# Shaping a minibinder against YtxJ

The target is YtxJ, a redox-active protein of the bacillithiol system from Thermoflavimicrobium. Its binding site is built from helices and loops, and mixes exposed nonpolar side chains with polar and charged ones.

Target sequence: MSQFILMTSVESFQEILPISKEKPVLILKHSTACPISAQAYAEVEEFSNEIEQNSMEIRVVHVIEDRPVSNEIASYFGIQHASPQIFIIQNQKVIFHATHFDITKSALLSTYNEMIEKDQHGK

Starting minibinder, 78 residues: SRAENERKFRFYLRQFKDTFRRYLRLKREFRRLGGKDQDIAAELADMRGHLSAYEKQTKIYHQRAYGADPDPAIFNFN

The two are predicted to dock like this:
């Protein structure tokens, strides 16, 4: 249900880092011409429909059209680029990332539920 | 089921082979254009990741269907 916000500038990436202190952020690196990326996008959409509305910020980077943003994300986190690739960020740190066919609704839900469990138990 | 795992094995192997053909074609174009186009270089790098991902899926479903790894030669392309 949530609208995925496209990040088209390095500044938009810099702006989501403090947001990750308020609520988790998912960044999807996406290629519009790639079947693997299309499948990953659908997995993230299904995930977003199953979680509490507005409980996570979801951002998309088009890795070809907005390559400077894609490169900045890899440089900032020190994690090798792939497409598709997702990051879940909490408190400005990557707590989960996955690429290609590892991007599944079940993996995303498992991570999300662990985050909620930690919040409830003060972890 | 074994039959579903066999279908997925064949599907991912076909995707691997199709991607490898496209990769070789784009790599040839990259060299023809002087080997310096940064957008093509990035596409080639992404395609290497796609080949690795399809190979992994092919191996997973071969293992599920037949209880063994596939002959590595199935990833060779003539």
């Amino acid at each position: 249900m949530s609208q995925f916000i496209l990040m088209t500038s390095v500044e938009s990436f810099q702006e989501i880092l403090p947001i990750s202190k308020e609520k988790p952020v998912l960044i999807l690196k996406h290629s519009t011409a790639c079947p693997i990326s299309a499948q990953a996008y659908a997995e993230v959409e299904e995930f977003s429909n199953e979680i509490e509305q507005n409980s996570m910020e979801i951002r998309v980077v088009h890795v070809i059209e907005d390559r400077p943003v894609s490169n900045e994300i890899a440089s900032y986190f020190g994690i090798q680029h792939a497409s598709p690739q997702i990051f879940i960020i909490q408190n400005q740190k990557v707590i989960f990332h996955a690429t290609h066919f590892d991007i599944t609704k079940s993996a995303l839900l498992s991570t999300y539920n662990e985050m909620i469990e930690k919040d409830q138990h003060g972890k | 089921s074994r039959a579903e795992n066999e279908r997925k094995f064949r599907f991912y192997l076909r995707q691997f082979k199709d991607t490898f053909r496209r990769y070789l074609r784009l790599k040839r174009e990259f060299r023809r254009l002087g080997g310096k186009d940064q957008d093509i270089a990035a596409e080639l790098a992404d395609m290497r990741g796609h080949l690795s991902a399809y190979e992994k899926q092919t191996k997973i479903y071969h293992q599920r269907a037949y209880g063994a790894d596939p002959d590595p030669a199935i990833f060779n392309f003539n």

At the outset, the binder's helix 2 supplies most of the interface. Its D39 and K56 form salt bridges with target R67 and D102, respectively, and its D46 hydrogen-bonds to target H81. Binder H50 lies against target C34 and I36 and hydrogen-bonds to the backbone of S83. Binder A53, Y54 and Q57, with Y12 from helix 1, gather around target F101.

All structures and binding outcomes here come from computation, not experiment. Each design adds swaps to the best design so far, called the reference, and is compared with it.

## The binding face of helix 2

Here is the deal with D39G+G49L+A53D+Y54Q: it is predicted to bind far worse. In the reference, binder D39 pairs with target R67, G49 grazes H100, A53 meets H100 and F101, and Y54 meets I36 and F101. The variant cannot be placed reliably. Polar groups may suit the nonpolar patch poorly, but no single swap can be blamed.

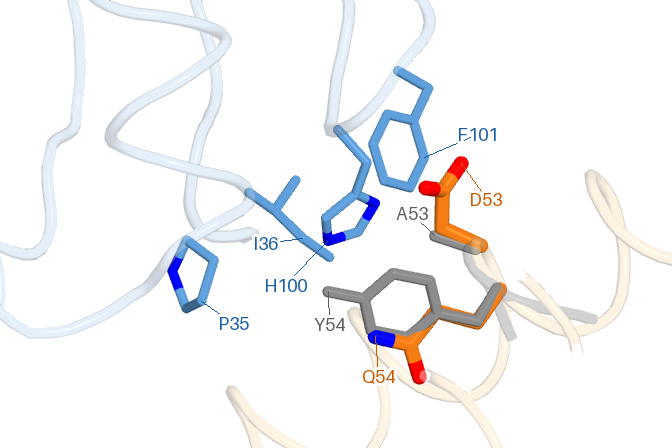
A53D+Y54Q laid onto the reference pose near target I36, H100 and F101, with old side chains gray, new ones orange and target residues blue. Throughout, dashed lines are the polar contacts of just the one model drawn; the discussion ignores those that don't recur across predictions.

The next change is E43R+H50Q, and the predicted hold on the target is much looser. Binder position 43 has no stable contact before or after. The binder shifts, and Q50 keeps none of the histidine's contacts with target C34, I36 and S83. That loss plausibly matters, though the cause of the shift is unclear.

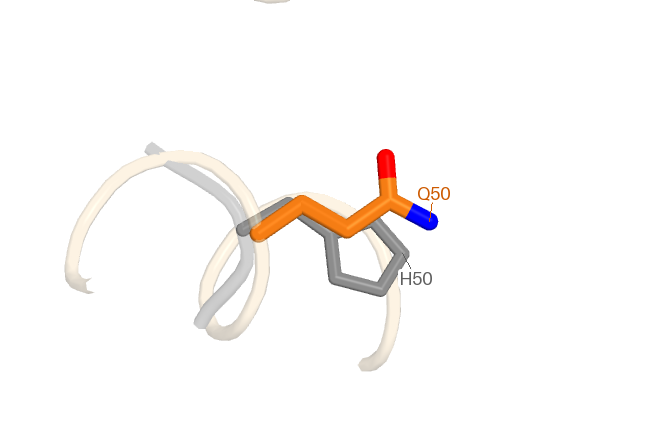
H50Q, with the old binder laid onto the new pose and no target residue close enough to draw.

With Y12P+D39E+G49S+H50Y, predicted affinity worsens sharply. The swaps alter binder residues that meet target F101, R67, H100 and the surface around C34, and no dependable pose emerges. Proline may disturb helix 1, and the larger residues at 49 and 50 may crowd the interface.

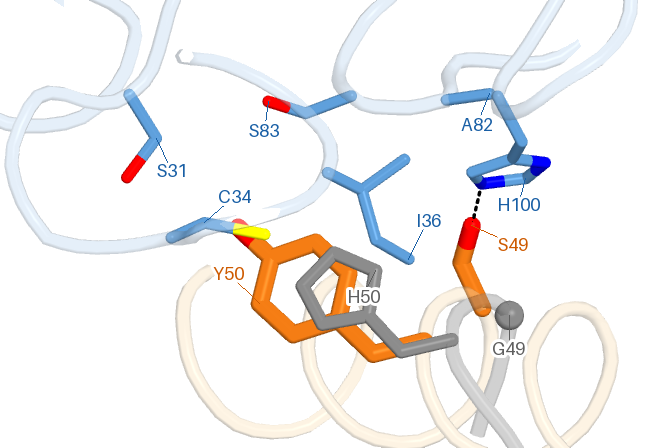
H50Y+G49S beside target C34, I36, S83 and H100.

The Y54W+K56E variant is predicted to bind far worse. Binder W54 keeps the tyrosine's contacts with target I36 and F101 and adds P35, while E56 loses the salt bridge to target D102. The indole may be too bulky, or the glutamate may repel D102. An added contact does not guarantee a better design.

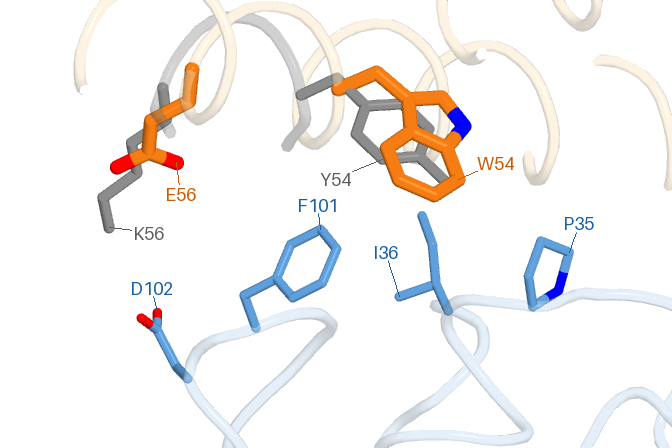
Y54W+K56E beside target P35, I36, F101 and D102.

When the change is E43R alone, the modelled hold is neither tighter nor looser. The binder's glutamate has no lasting partner, and the arginine only brushes target I64. This position seems peripheral enough to accept either charge. The swap is not kept.

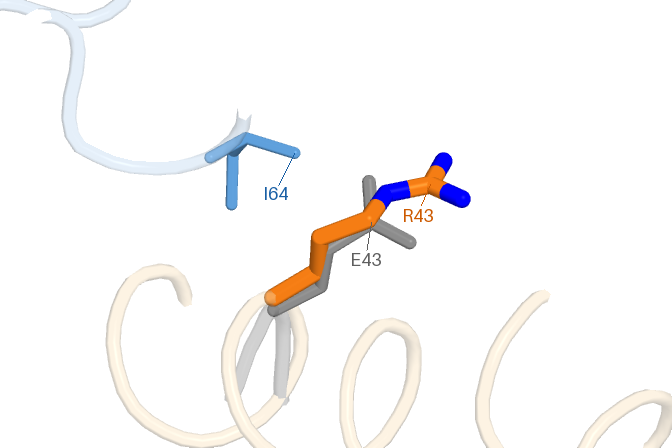
E43R beside target I64.

For H50Q+A53I, computed affinity drops steeply. Reference H50 rests against target C34 and I36, and A53 against H100 and F101, but the variant's placement is too uncertain to compare. A branched isoleucine may not fit where alanine does, although this pair does not isolate it.

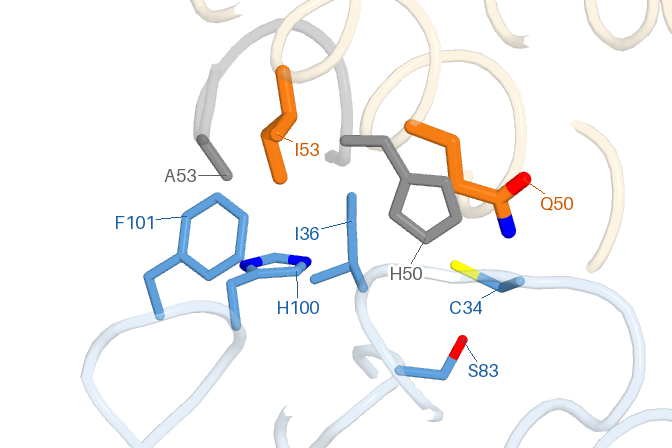
H50Q+A53I among target C34, I36, S83, H100 and F101.

## Around target H81, S83 and H100

Take the D46E variant: it is predicted to bind worse. Binder E46 retains the hydrogen bond to target H81 and adds one to S83, so the contacts do not explain the decline. Perhaps the longer, more flexible side chain is harder to hold in place.

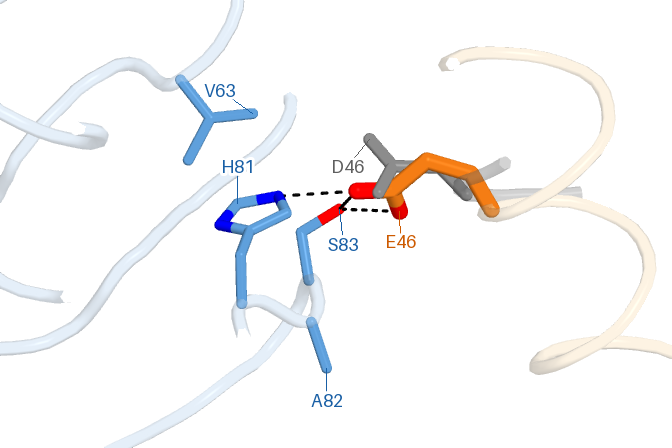
D46E beside target V63, H81, A82 and S83.

The change Y12H+D46N+G49E+A53P leaves the predicted hold far looser. In the reference, binder Y12 and A53 touch target F101, D46 bonds to H81, and G49 skims H100. The variant has no trustworthy pose. Proline within helix 2 and a charge at position 49 are both reasonable suspects.

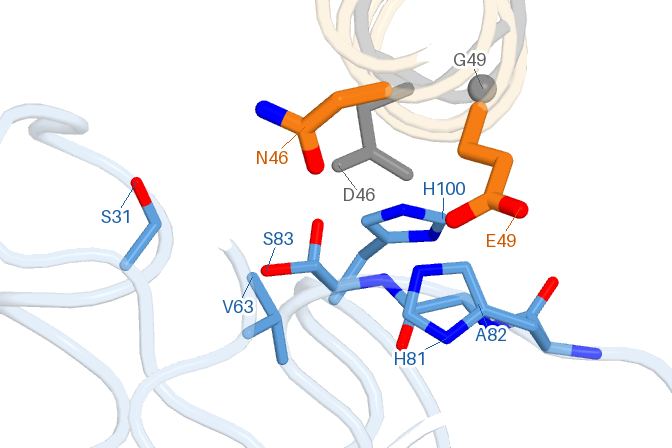
D46N+G49E laid onto the reference pose near target H81, S83 and H100.

With G49S alone, expected affinity worsens greatly. Binder G49 makes only glancing contact with target H100, yet even serine leaves the binder without a reliable placement. The likely lesson is that the helix passes too close to the target here to admit a side chain. This could also contribute to the earlier losses involving position 49.

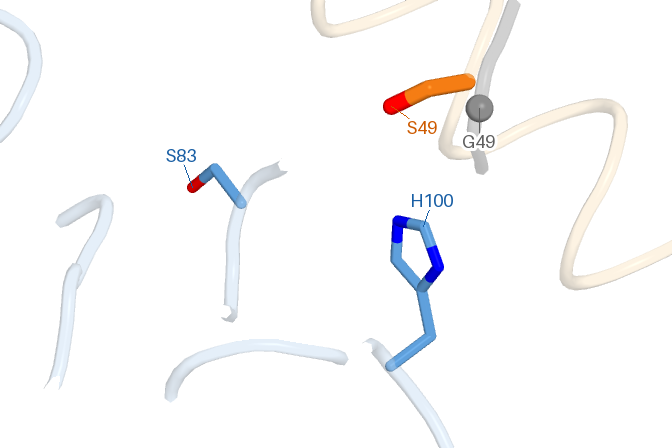
G49S beside target S83 and H100.

## Around target C34 and I36

Here is how G35D+Q38E+H50Q+Y54L fares: it is predicted to bind about the same. Binder positions 35, in a loop, and 38, in helix 2, stay free of the target. Q50 reproduces the histidine's contacts with target C34, I36 and the S83 backbone, and L54 still covers target I36 and F101. Binder Y12 gains a hydrogen bond to target Q39, while K56 loses its salt bridge. Gains and losses may cancel, and the reference stands.

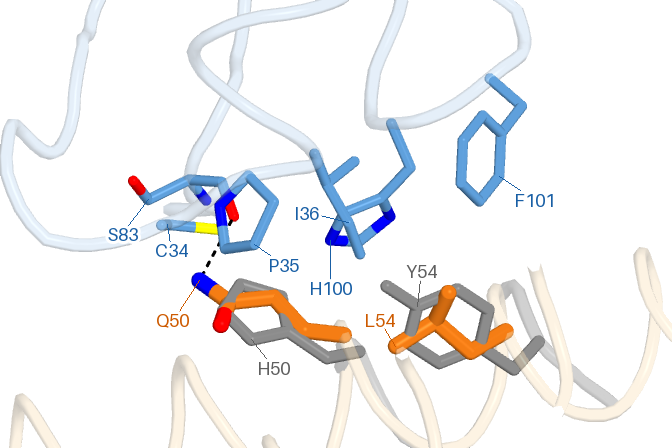
H50Q+Y54L among target C34, I36, S83 and F101.

The next change is H50Q+Y61Q, and the modelled hold is looser. Binder Q50 stays against target C34 and I36 but lacks the bond to the S83 backbone, and binder K56 parts from target D102. Position 61, farther along helix 2, has no regular contact either way. The missing polar interactions may account for the decline.

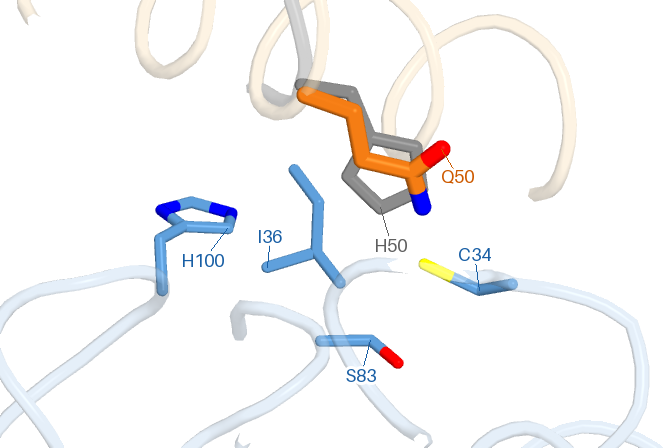
H50Q beside target C34, I36, S83 and H100.

With H50Q+T58L, predicted affinity improves, and this design becomes the reference. Binder Q50 preserves the contacts with target C34 and I36 and the bond to the S83 backbone, as an amide can often do in place of histidine. The K56 salt bridge disappears, so it seems dispensable. Neither residue at binder position 58 engages the target. Leucine favors helices more than threonine does and may steady helix 2, but neither swap is tested alone.

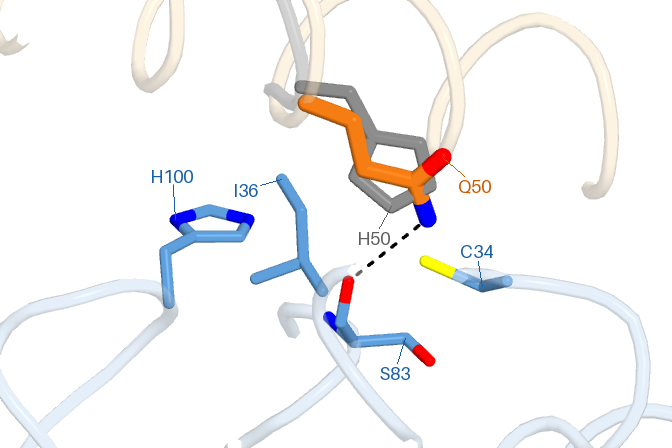
H50Q with target C34, I36, S83 and H100 around it.

## The F101 patch and helix 1

Now the Q57K variant: it is predicted to bind far worse than the new reference. Binder Q57 leans on target F101, whereas K57 finds no stable partner and the binder moves. A neutral amide appears to suit this edge of the aromatic patch better than a longer, charged side chain.

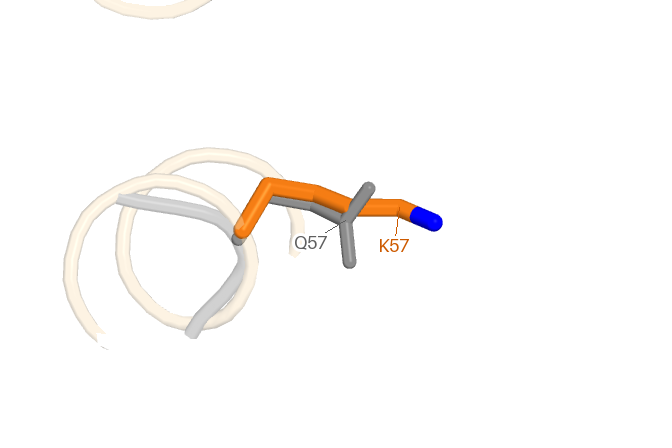
Q57K, with the old binder laid onto the new pose and no target residue near enough to show.

When the change is L24R, the predicted hold is essentially unaltered. This helix 1 position has no persistent target contact as leucine or arginine, which probably explains its tolerance. The reference keeps L24.

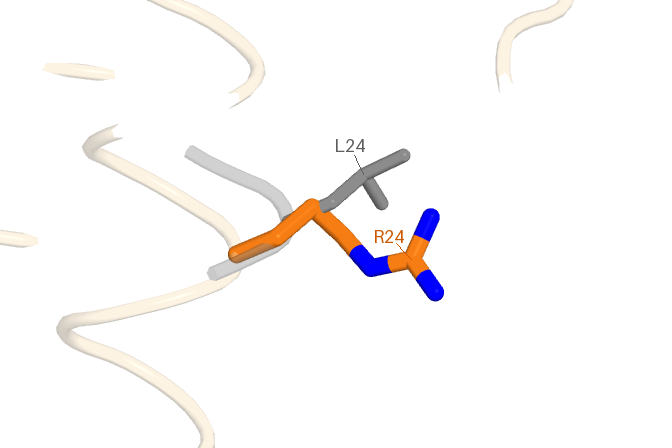
L24R, with no target residue close enough to draw.

For Y12W+R22A+D46E+Q57N, computed affinity falls heavily. In the reference, binder Y12 and Q57 flank target F101, R22 grazes A33 and P35, and D46 bonds to H81 and touches S83. The variant yields no credible pose. D46E is already unfavorable alone in the starting design, and disturbing the F101 contacts may add to the cost.

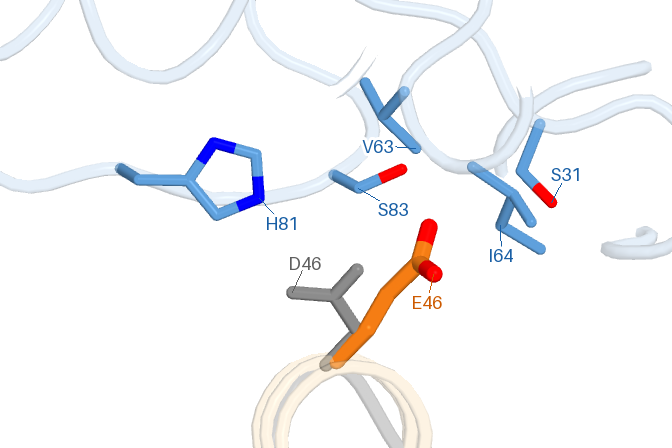
D46E laid onto the reference pose near target V63, I64, H81 and S83.

Here is the deal with Y54F: it is predicted to bind better, and it joins H50Q+T58L in the reference. Binder F54 keeps the contacts with target I36 and F101 and also reaches P35. Only a hydroxyl is removed, which probably lets the ring settle more comfortably on this nonpolar surface. Tryptophan also reaches P35 in an earlier, poorer design, so that contact alone is no guarantee.

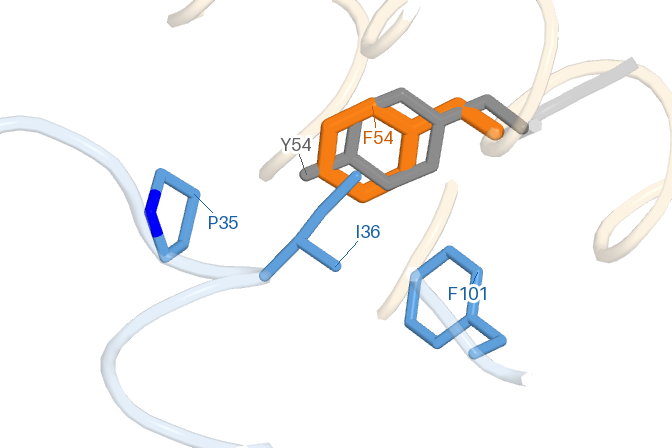
Y54F against target P35, I36 and F101.

## The center and margins of the interface

The change G49K+Q50P makes the expected hold much looser. Reference G49 sits by target H100, and Q50 engages C34, I36 and S83; the variant cannot be positioned with confidence. Lysine probably overfills the space at 49, while proline removes the hydrogen-bonding side chain and may bend helix 2.

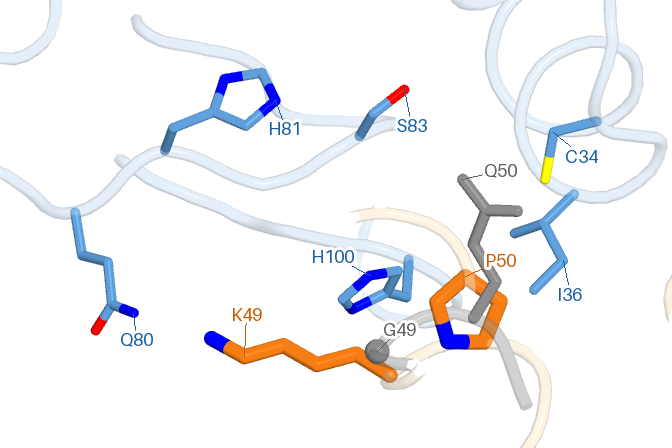
Q50P+G49K among target C34, I36, H81, S83 and H100.

With F20E, predicted affinity is maintained. Neither side chain at this helix 1 position makes lasting contact with the target, so even a large chemical change seems to leave the interface alone. The swap is not carried forward.

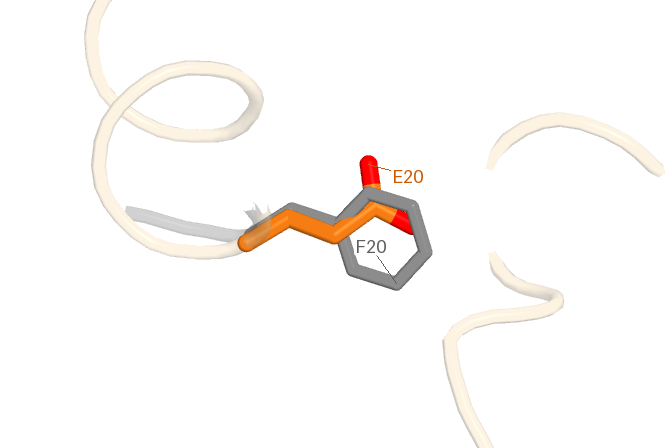
F20E, with no target residue near enough to show.

Consider F9Y+F11K+A42D+E43R: it is predicted to bind better, and it becomes the reference. On helix 1, position 9 remains out of contact, while K11 now brushes target Q39. On helix 2, positions 42 and 43 lie against target R67 and I64, respectively, both before and after. Aspartate near the positive R67 may add attraction, although D42 forms no modelled salt bridge. The credit belongs to the group.

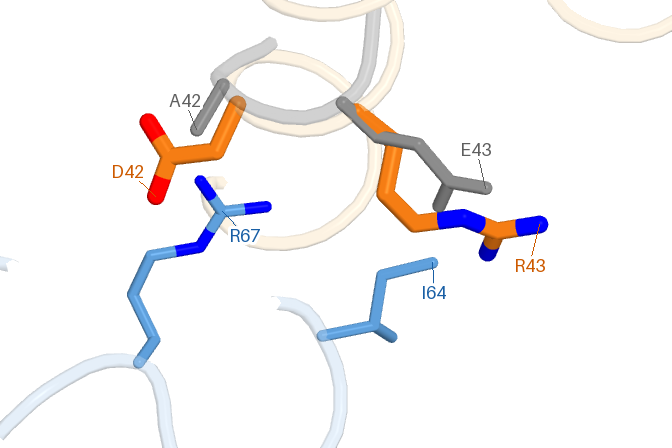
E43R+A42D beside target I64 and R67.

## The interface as a whole

That design is the best overall and is predicted to bind far better than the start, with a confidently modelled interface. It carries F9Y+F11K+A42D+E43R+H50Q+Y54F+T58L.

Final sequence: SRAENERKYRKYLRQFKDTFRRYLRLKREFRRLGGKDQDIADRLADMRGQLSAFEKQLKIYHQRAYGADPDPAIFNFN

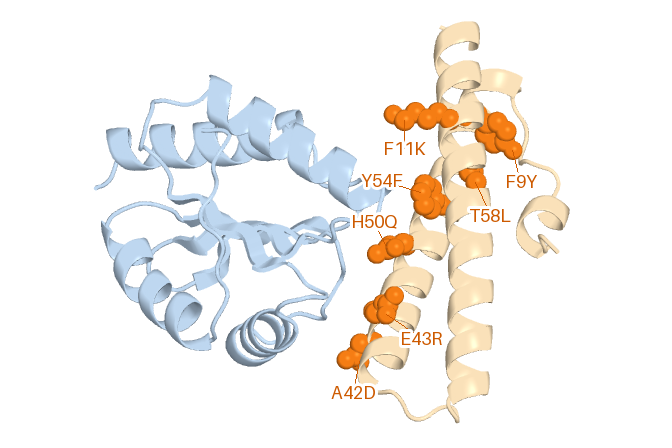
The final complex, with the target pale blue, the binder pale orange and side chains that differ from the start as orange spheres.

The predictions favor a binder that surrounds target F101 with uncharged side chains: Y12, a small A53, F54 and Q57. Phenylalanine is preferred to tyrosine at binder position 54, where it spans target P35, I36 and F101. Helix 1 supports this patch, with Y12 hydrogen-bonding to target Q39 and Q15 resting on target P35.

Toward the center, they favor glycine at binder position 49 and a residue at 50, such as glutamine or histidine, that can lie against target C34 and I36 while bonding to the S83 backbone. A short acid suits position 46: in the final design, D46 bonds to target H81 and makes the salt bridge to R67 that D39 makes at the start. Binder D42 and R43 complete this end against target R67 and I64.

The predictions argue most directly against a side chain at binder position 49, lysine at 57 and glutamate at 46. Helix prolines and larger residues at 53 also look unfavorable, though they appear only alongside other swaps. Context matters too: E43R+H50Q is predicted to be very costly in the starting binder, yet both swaps belong to the best one.